Researcher: The target is bacterial dihydropteroate synthase, an enzyme of folate synthesis, and the sequence may cover only part of it.

Target sequence: MTRTKIMGILNVTPDSFSDGGKYNTVESAVQRAEEMIAEGVDIIDIGGISTRPGYEEITVDEEMQRVIPVVKALTKLDVKLSVDTYRSEVAEAVMDLGVEMINDQWAGIYDERIFDVVAKYHGEIVFDA

The starting minibinder has 69 residues: QRLFGLDVAYVRNPNNYLYPVVDYEGIKPGASIEIKEDTDDYVRVEITYVDDDGETVTVDLTVPKRPPR

The predicted pose of the binder on its target:
Amino acid sequence: MTRTKIMGILNVTPDSFSDGGKYNTVESAVQRAEEMIAEGVDIIDIGGISTRPGYEEITVDEEMQRVIPVVKALTKLDVKLSVDTYRSEVAEAVMDLGVEMINDQWAGIYDERIFDVVAKYHGEIVFDA
Amino acid sequence: QRLFGLDVAYVRNPNNYLYPVVDYEGIKPGASIEIKEDTDDYVRVEITYVDDDGETVTVDLTVPKRPPR
Repeated sequence: MTRTKIMGILNVTPDSFSDGGKYNTVESAVQRAEEMIAEGVDIIDIGGISTRPGYEEITVDEEMQRVIPVVKALTKLDVKLSVDTYRSEVAEAVMDLGVEMINDQWAGIYDERIFDVVAKYHGEIVFDA
Repeated sequence: QRLFGLDVAYVRNPNNYLYPVVDYEGIKPGASIEIKEDTDDYVRVEITYVDDDGETVTVDLTVPKRPPR
């Protein structure tokens, strides 16, 4: 019997202020992830890129700097992780840390090597109908 | 904000099996989501949360499954 899973969306973006806050994005991300698990989520999908109008595309290194510390912290939780990325370099880095699923909104059109990365790690890929 | 953006996407695993995933966006603090019925054609979920007046609200949503080719 195929069992449907619940995926909770966790967007990690930098704070607009760095000088007034005592908390970093990692701490708030862990707290939100723990809330999602308690709410009944089966999979947490971590995304570090904003698609809002007026935002420039960030570099691979900047995307990794946003998502990798969160991934490392969340792998300690008993929950399946997905990373929302369309770049194979980011997918490889997070899967090397133990992420099992990639959610690629471009379905391989942006970077077709993402399929090779997911296959290398015997992972799963989200496929929009 | 309050929005329930429920869509079904599909996950392909390394054994080429597909299984459905419900994307749950806009989870309110203190909410819960539970699958109540899961059939070949649809999934029915129950979302429970507390509204602005302090009342517990239960929403029952049926999301159709449309497996990709």

Where does it sit?

Modeller: Binder strand 1 pairs with target I125 and F127, strand 2 pairs with target K5 and M7, and strand 3 reaches target E39 on a helix. Every binding verdict here rests on predicted structures, so structures and outcomes alike are computed rather than measured. Each trial mutates the incumbent, the best binder so far.

Researcher: On strand 2, Y17 has no steady contact, while Y19 touches target T2 and K5 and hydrogen-bonds to target E124. Do Y17->E and Y19->E compromise binding?

Modeller: No, predicted binding about matches the start, which stays the incumbent. E19 sits near the like-charged target E124, and binder V21 loses target M7. The contacts don't explain why this is tolerated.

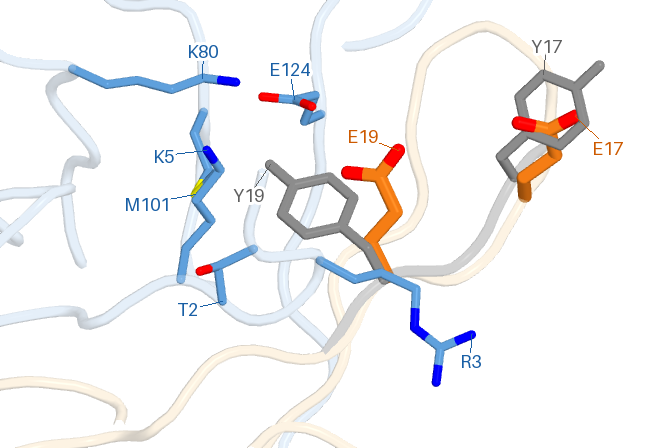
Y19->E and Y17->E with target T2, K5 and E124, showing old side chains gray, new ones orange and target residues blue. The close-ups each come from a single predicted structure, whose polar contacts are dashed; the discussion ignores those that don't recur across predictions.

Researcher: A9 on strand 1 only grazes target V126 and F127. Does A9->K make a better binder?

Modeller: Yes, in the prediction, and it is carried forward. K9 lies against target V126 and D128. Its length probably reaches surface that alanine cannot, and its charge may suit the aspartate.

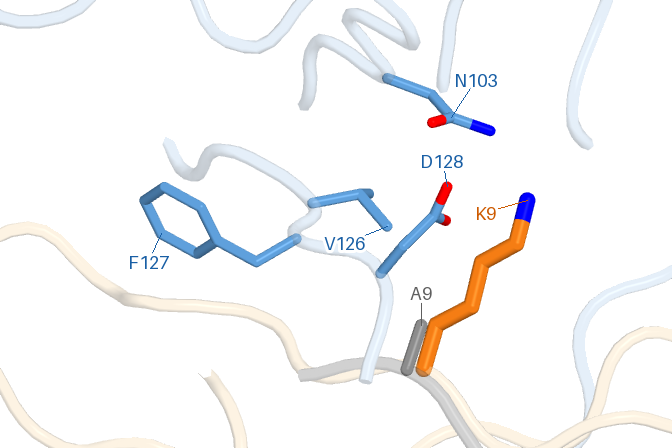
A9->K with target V126, F127 and D128.

Researcher: N13 on strand 1 touches target E124. On strand 2, Y24 contacts target I6 and V41 and hydrogen-bonds with target M7, I9 and E39, while E25 touches target I9. How does N13->L with Y24->F and E25->R rank?

Modeller: Below the incumbent in predicted binding. The binder shifts: L13 meets target M7, F24 moves to target F115, V118, A119 and I125, and R25 brushes target H122 and G123. The added hydrophobicity may favor another placement, but no single mutation can be blamed.

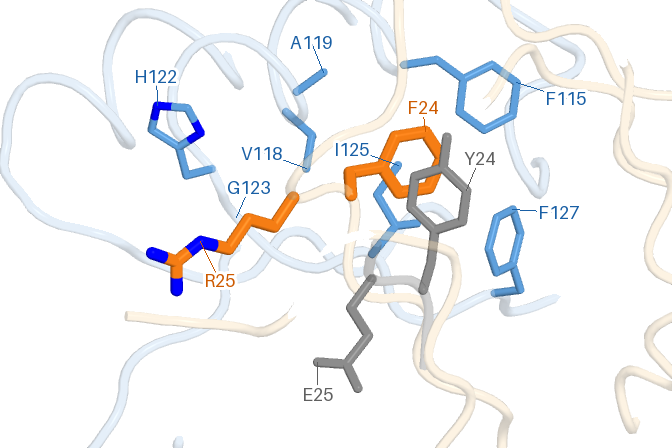
Y24->F and E25->R with target F115, V118, H122 and I125, the old binder laid onto the new pose.

Researcher: Y19 touches target T2, K5 and E124, and V22 on the same strand pairs with target K5 and M7. Which way do Y19->L and V22->I shift affinity?

Modeller: Downward; predicted affinity drops. I22 keeps the pairing and adds target T4, while L19 loses target E124. Glutamate at 19 also gave up that hydrogen bond, so its loss is an incomplete explanation.

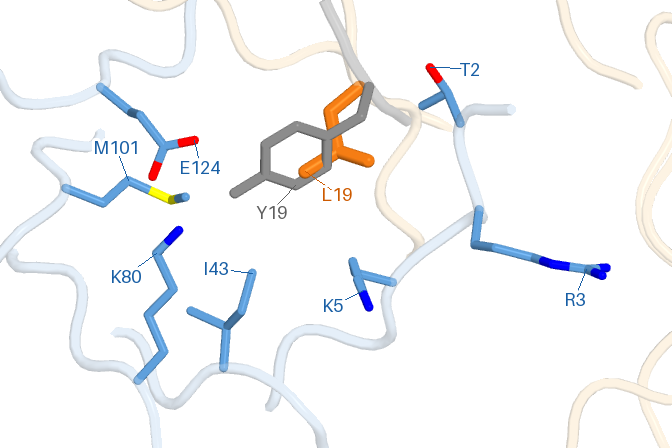
Y19->L with target T2, K5 and E124.

Researcher: Nearby, V21 rests on target K5 and M7. What is the expected outcome of V21->A together with Y19->K?

Modeller: Probably much weaker binding. K19 forms a salt bridge with target E124 but approaches the positive target K80, and A21 hardly reaches the target. Repulsion and lost packing may both contribute.

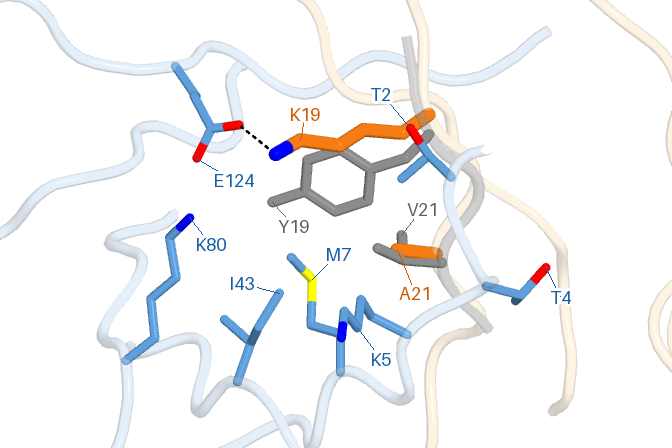
Y19->K and V21->A with target K5, M7, K80 and E124.

Researcher: I33 on strand 3 touches target I6 and G40 and makes a backbone hydrogen bond with target E39. Does I33->D compromise binding?

Modeller: Yes, severely, according to the prediction, and no reliable placement emerges. A carboxylate probably fits poorly between the target's hydrophobic I6 and acidic E39.

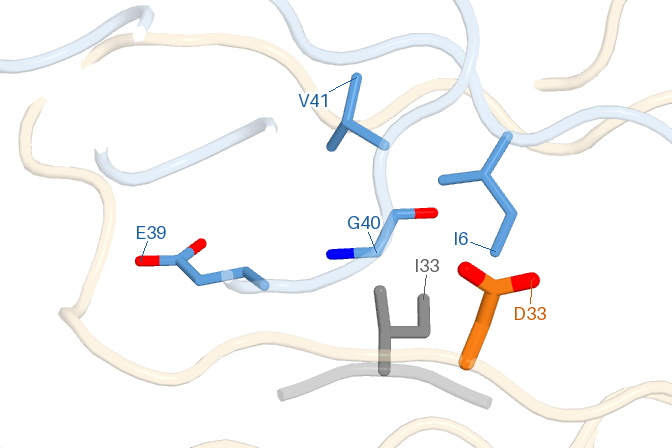
I33->D laid onto the earlier pose, with target I6, E39 and G40.

Researcher: Y10 on strand 1 pairs with target F127 and touches target A129, E25 touches target I9, and S32 on strand 3 grazes target E39. Do Y10->W, E25->R and S32->L make a better binder?

Modeller: Yes, a far better one as modelled, and all three are kept. W10 retains the pairing, R25 skims target I9 and Q105, and L32 lies against target E39. Binder I27 and P29 also gain target M36 and R32, respectively. Closer packing along the helix may help, though the credit can't be divided.

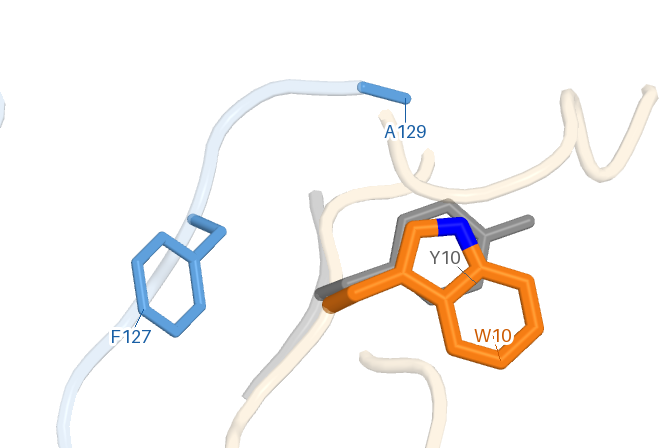
Y10->W with target F127 and A129.

Researcher: Y24 now touches target I6 and pairs with target M7. How does Y24->F alone rank?

Modeller: Far below the incumbent in predicted binding. The pairing survives, but binder F24 and V22 both lose target I6, and binder I27 loses target M36. The hydroxyl may help seat this stretch in this particular sequence.

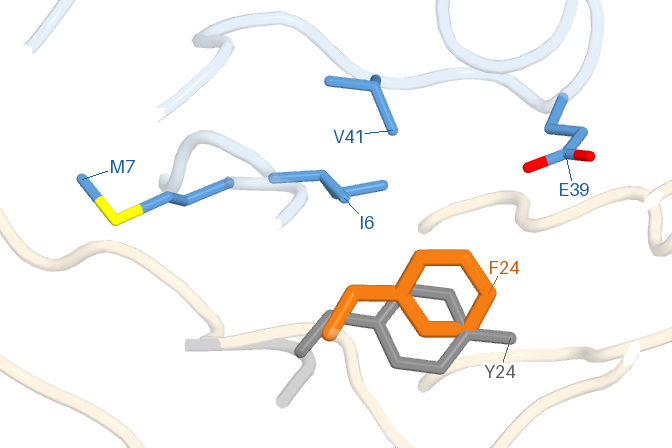
Y24->F with target I6, M7, E39 and V41.

Researcher: Its neighbor D23 only brushes target M7. Which way does affinity move with D23->A and Y24->F together?

Modeller: Neither way; predicted affinity is about unchanged, and the incumbent stays. A23 rests on target M7, F24 holds target I6 and pairs with target M7 and I9, and binder K9 forms a salt bridge with target D128. Alanine apparently offsets the cost of phenylalanine, perhaps by suiting the nonpolar methionine better.

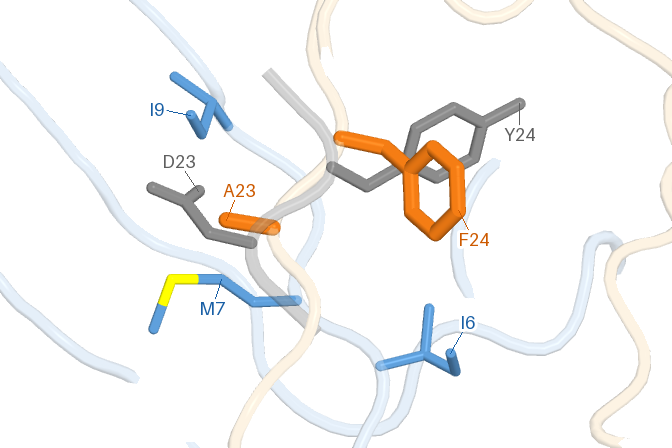
Y24->F and D23->A with target I6, M7 and I9.

Researcher: Neither V8 on strand 1 nor G26 on strand 2 has a steady contact. What is expected of V8->F with G26->T?

Modeller: Probably improved binding, and this becomes the incumbent. F8 reaches target A129, T26 lightly touches target R32 and E39, and binder Y19, V21 and D23 regain target K5, M7 and I9, respectively. The ring's reach or threonine's preference for strands could be responsible.

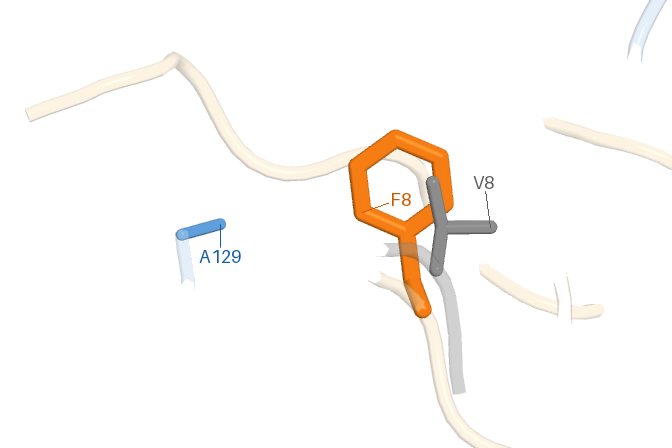
V8->F with target A129.

Researcher: L32 lies against target E39. Does L32->F compromise binding?

Modeller: Yes, predicted binding is weaker. F32 touches the same residue, so the contacts offer no explanation; the rigid ring may simply fit less well.

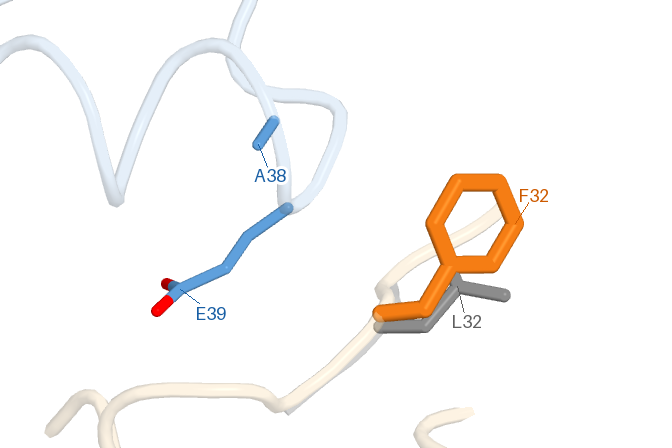
L32->F with target A38 and E39.

Researcher: F8 touches target A129, I33 holds target I6 and E39, and P68 in the tail rests on target F127. Do F8->Y, I33->P and P68->S make a better binder?

Modeller: No, a far worse one by prediction, without a dependable pose. Proline lacks the amide hydrogen used in backbone pairing, making position 33 a plausible but unproven cause.

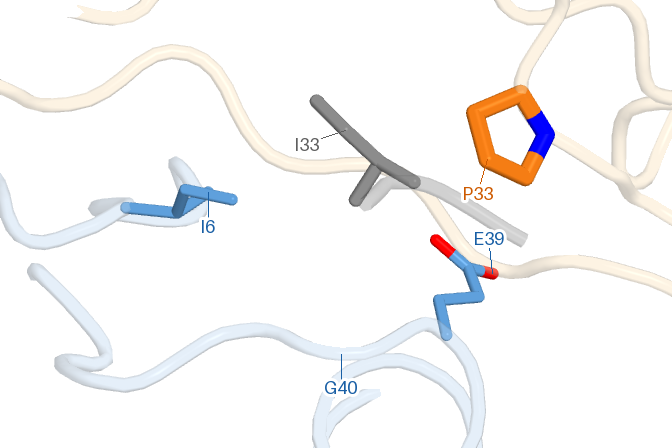
I33->P laid onto the earlier pose, with target I6, E39 and G40.

Researcher: R12 on strand 1 pairs with target I125 and touches target F127. Y19 contacts target T2, K5 and E124, and R66 in the tail meets target A129. Where does R12->K with Y19->K and R66->V rank?

Modeller: Far below the incumbent in the prediction, and its placement is uncertain. Lysine at 19 again accompanies a large drop, perhaps through repulsion from target K80, but it is not isolated.

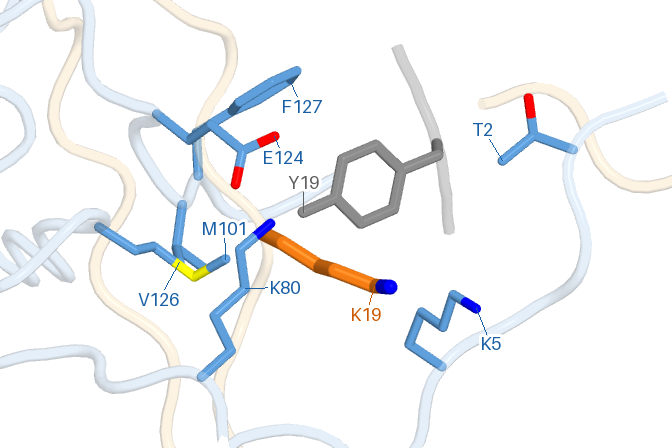
Y19->K laid onto the earlier pose, with target T2, K5, K80 and E124.

Researcher: N13 touches target E124, and L18 on strand 2 touches target F127. Which way do N13->F and L18->V shift affinity?

Modeller: Sharply downward, as computed, with no trustworthy pose to inspect. Both hydrophobic replacements at 13 accompany losses, hinting that a polar residue suits the neighboring glutamate, though valine's shorter reach could also matter.

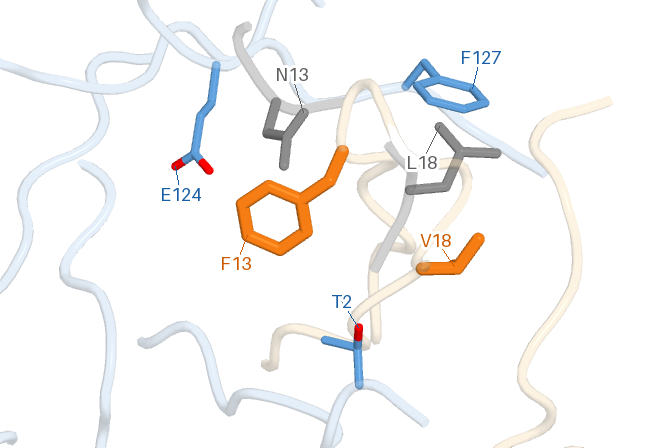
N13->F and L18->V laid onto the earlier pose, with target T2, E124 and F127.

Researcher: R12 contacts target I125 and F127, and V21 rests on target M7. What is expected of R12->K with V21->M?

Modeller: Probably greatly diminished binding. M21 touches target K5, M7 and V126, and K12 keeps its backbone pairing. However, binder K12 and P68 lose target F127, and binder K65 loses its hydrogen bond to target T4. Arginine's flat end may suit the aromatic ring, or methionine may crowd the interface.

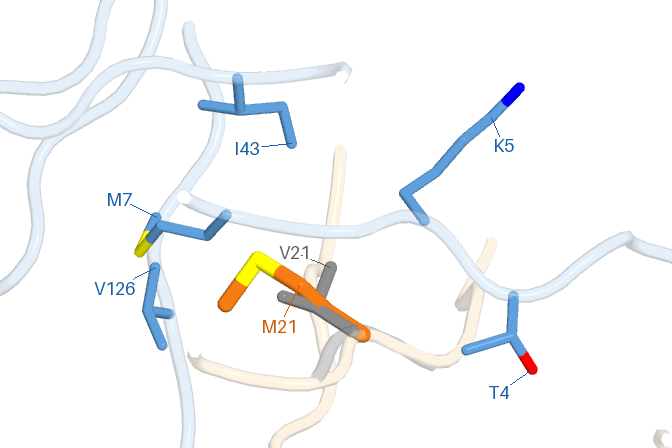
V21->M with target K5, M7 and V126.

Researcher: V43 on strand 4 sits against target T4. Does V43->H compromise binding?

Modeller: Yes, the predicted loss is large, and the binder finds no convincing position. A bigger, polar ring probably cannot fit valine's space.

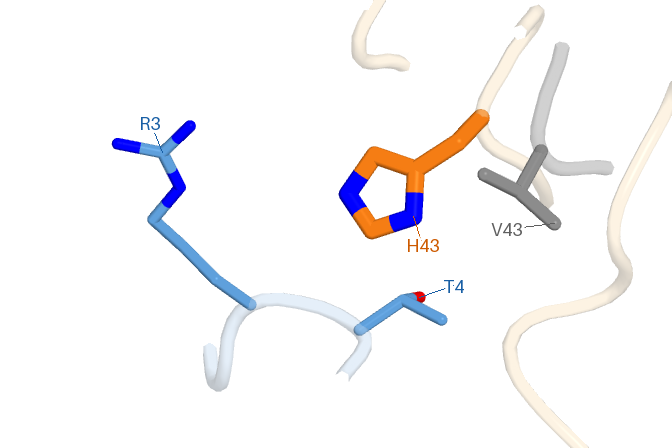
V43->H laid onto the earlier pose, with target R3 and T4.

Researcher: K9 touches target V126, W10 target F127 and A129, and L32 target E39. Do K9->A, W10->F and L32->S make a better binder?

Modeller: No, a far worse one as modelled, with no reliable pose. All three side chains shrink, probably sacrificing packing. Only the lysine's benefit has been seen in isolation.

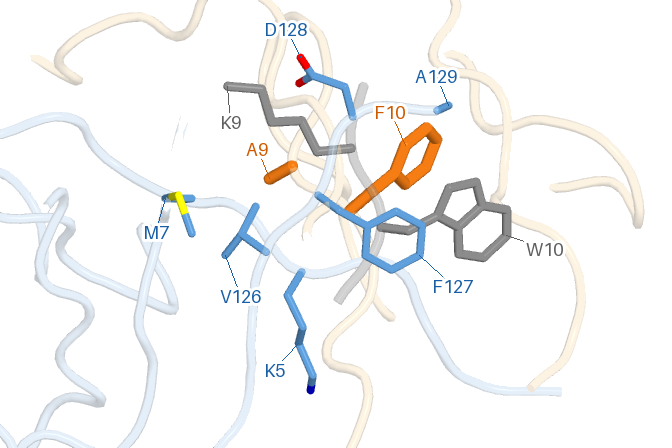
W10->F and K9->A laid onto the earlier pose, with target V126, F127, D128 and A129.

Researcher: L32 and I33 both engage target E39, and I33 also touches target I6. How does L32->P with I33->V rank?

Modeller: Far below the incumbent in predicted binding. Neither position keeps a steady contact. Proline may distort strand 3, and valine may fall short of target I6.

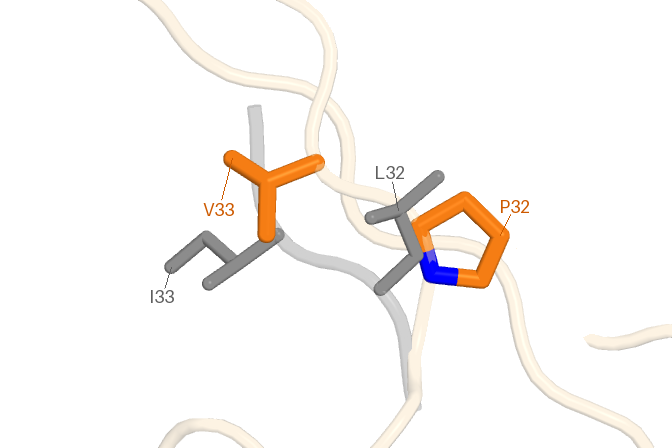
I33->V and L32->P, with the old binder laid onto the new pose.

Researcher: Which design is best overall?

Modeller: The one carrying V8->F, A9->K, Y10->W, E25->R, G26->T and S32->L. It is predicted to bind far better than the start, with a confidently modelled interface.

Its sequence: QRLFGLDFKWVRNPNNYLYPVVDYRTIKPGALIEIKEDTDDYVRVEITYVDDDGETVTVDLTVPKRPPR

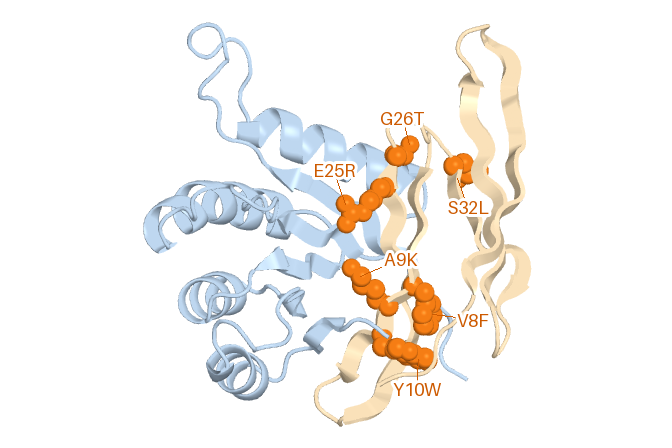
The final complex, with the target pale blue, the binder pale orange and side chains that differ from the start as orange spheres.

Researcher: What does this target want from a binder?

Modeller: The predictions favor backbone pairing in three places: binder W10 and R12 with target F127 and I125, binder P20, V22 and Y24 with target K5 and M7, and binder I33 with target E39.

Single mutations support a long, positive lysine at binder position 9, leucine over phenylalanine at 32, hydrophobic isoleucine at 33 and compact valine at 43. Tyrosine is favored at 24, unless alanine at 23 accompanies phenylalanine. Combined mutations suggest, less firmly, large aromatics at 8 and 10, arginine at 12, a polar residue at 13 and valine at 21.

The predictions argue against negative charge at 33, polar bulk at 43 and, tentatively, lysine at 19 or proline at 32 or 33.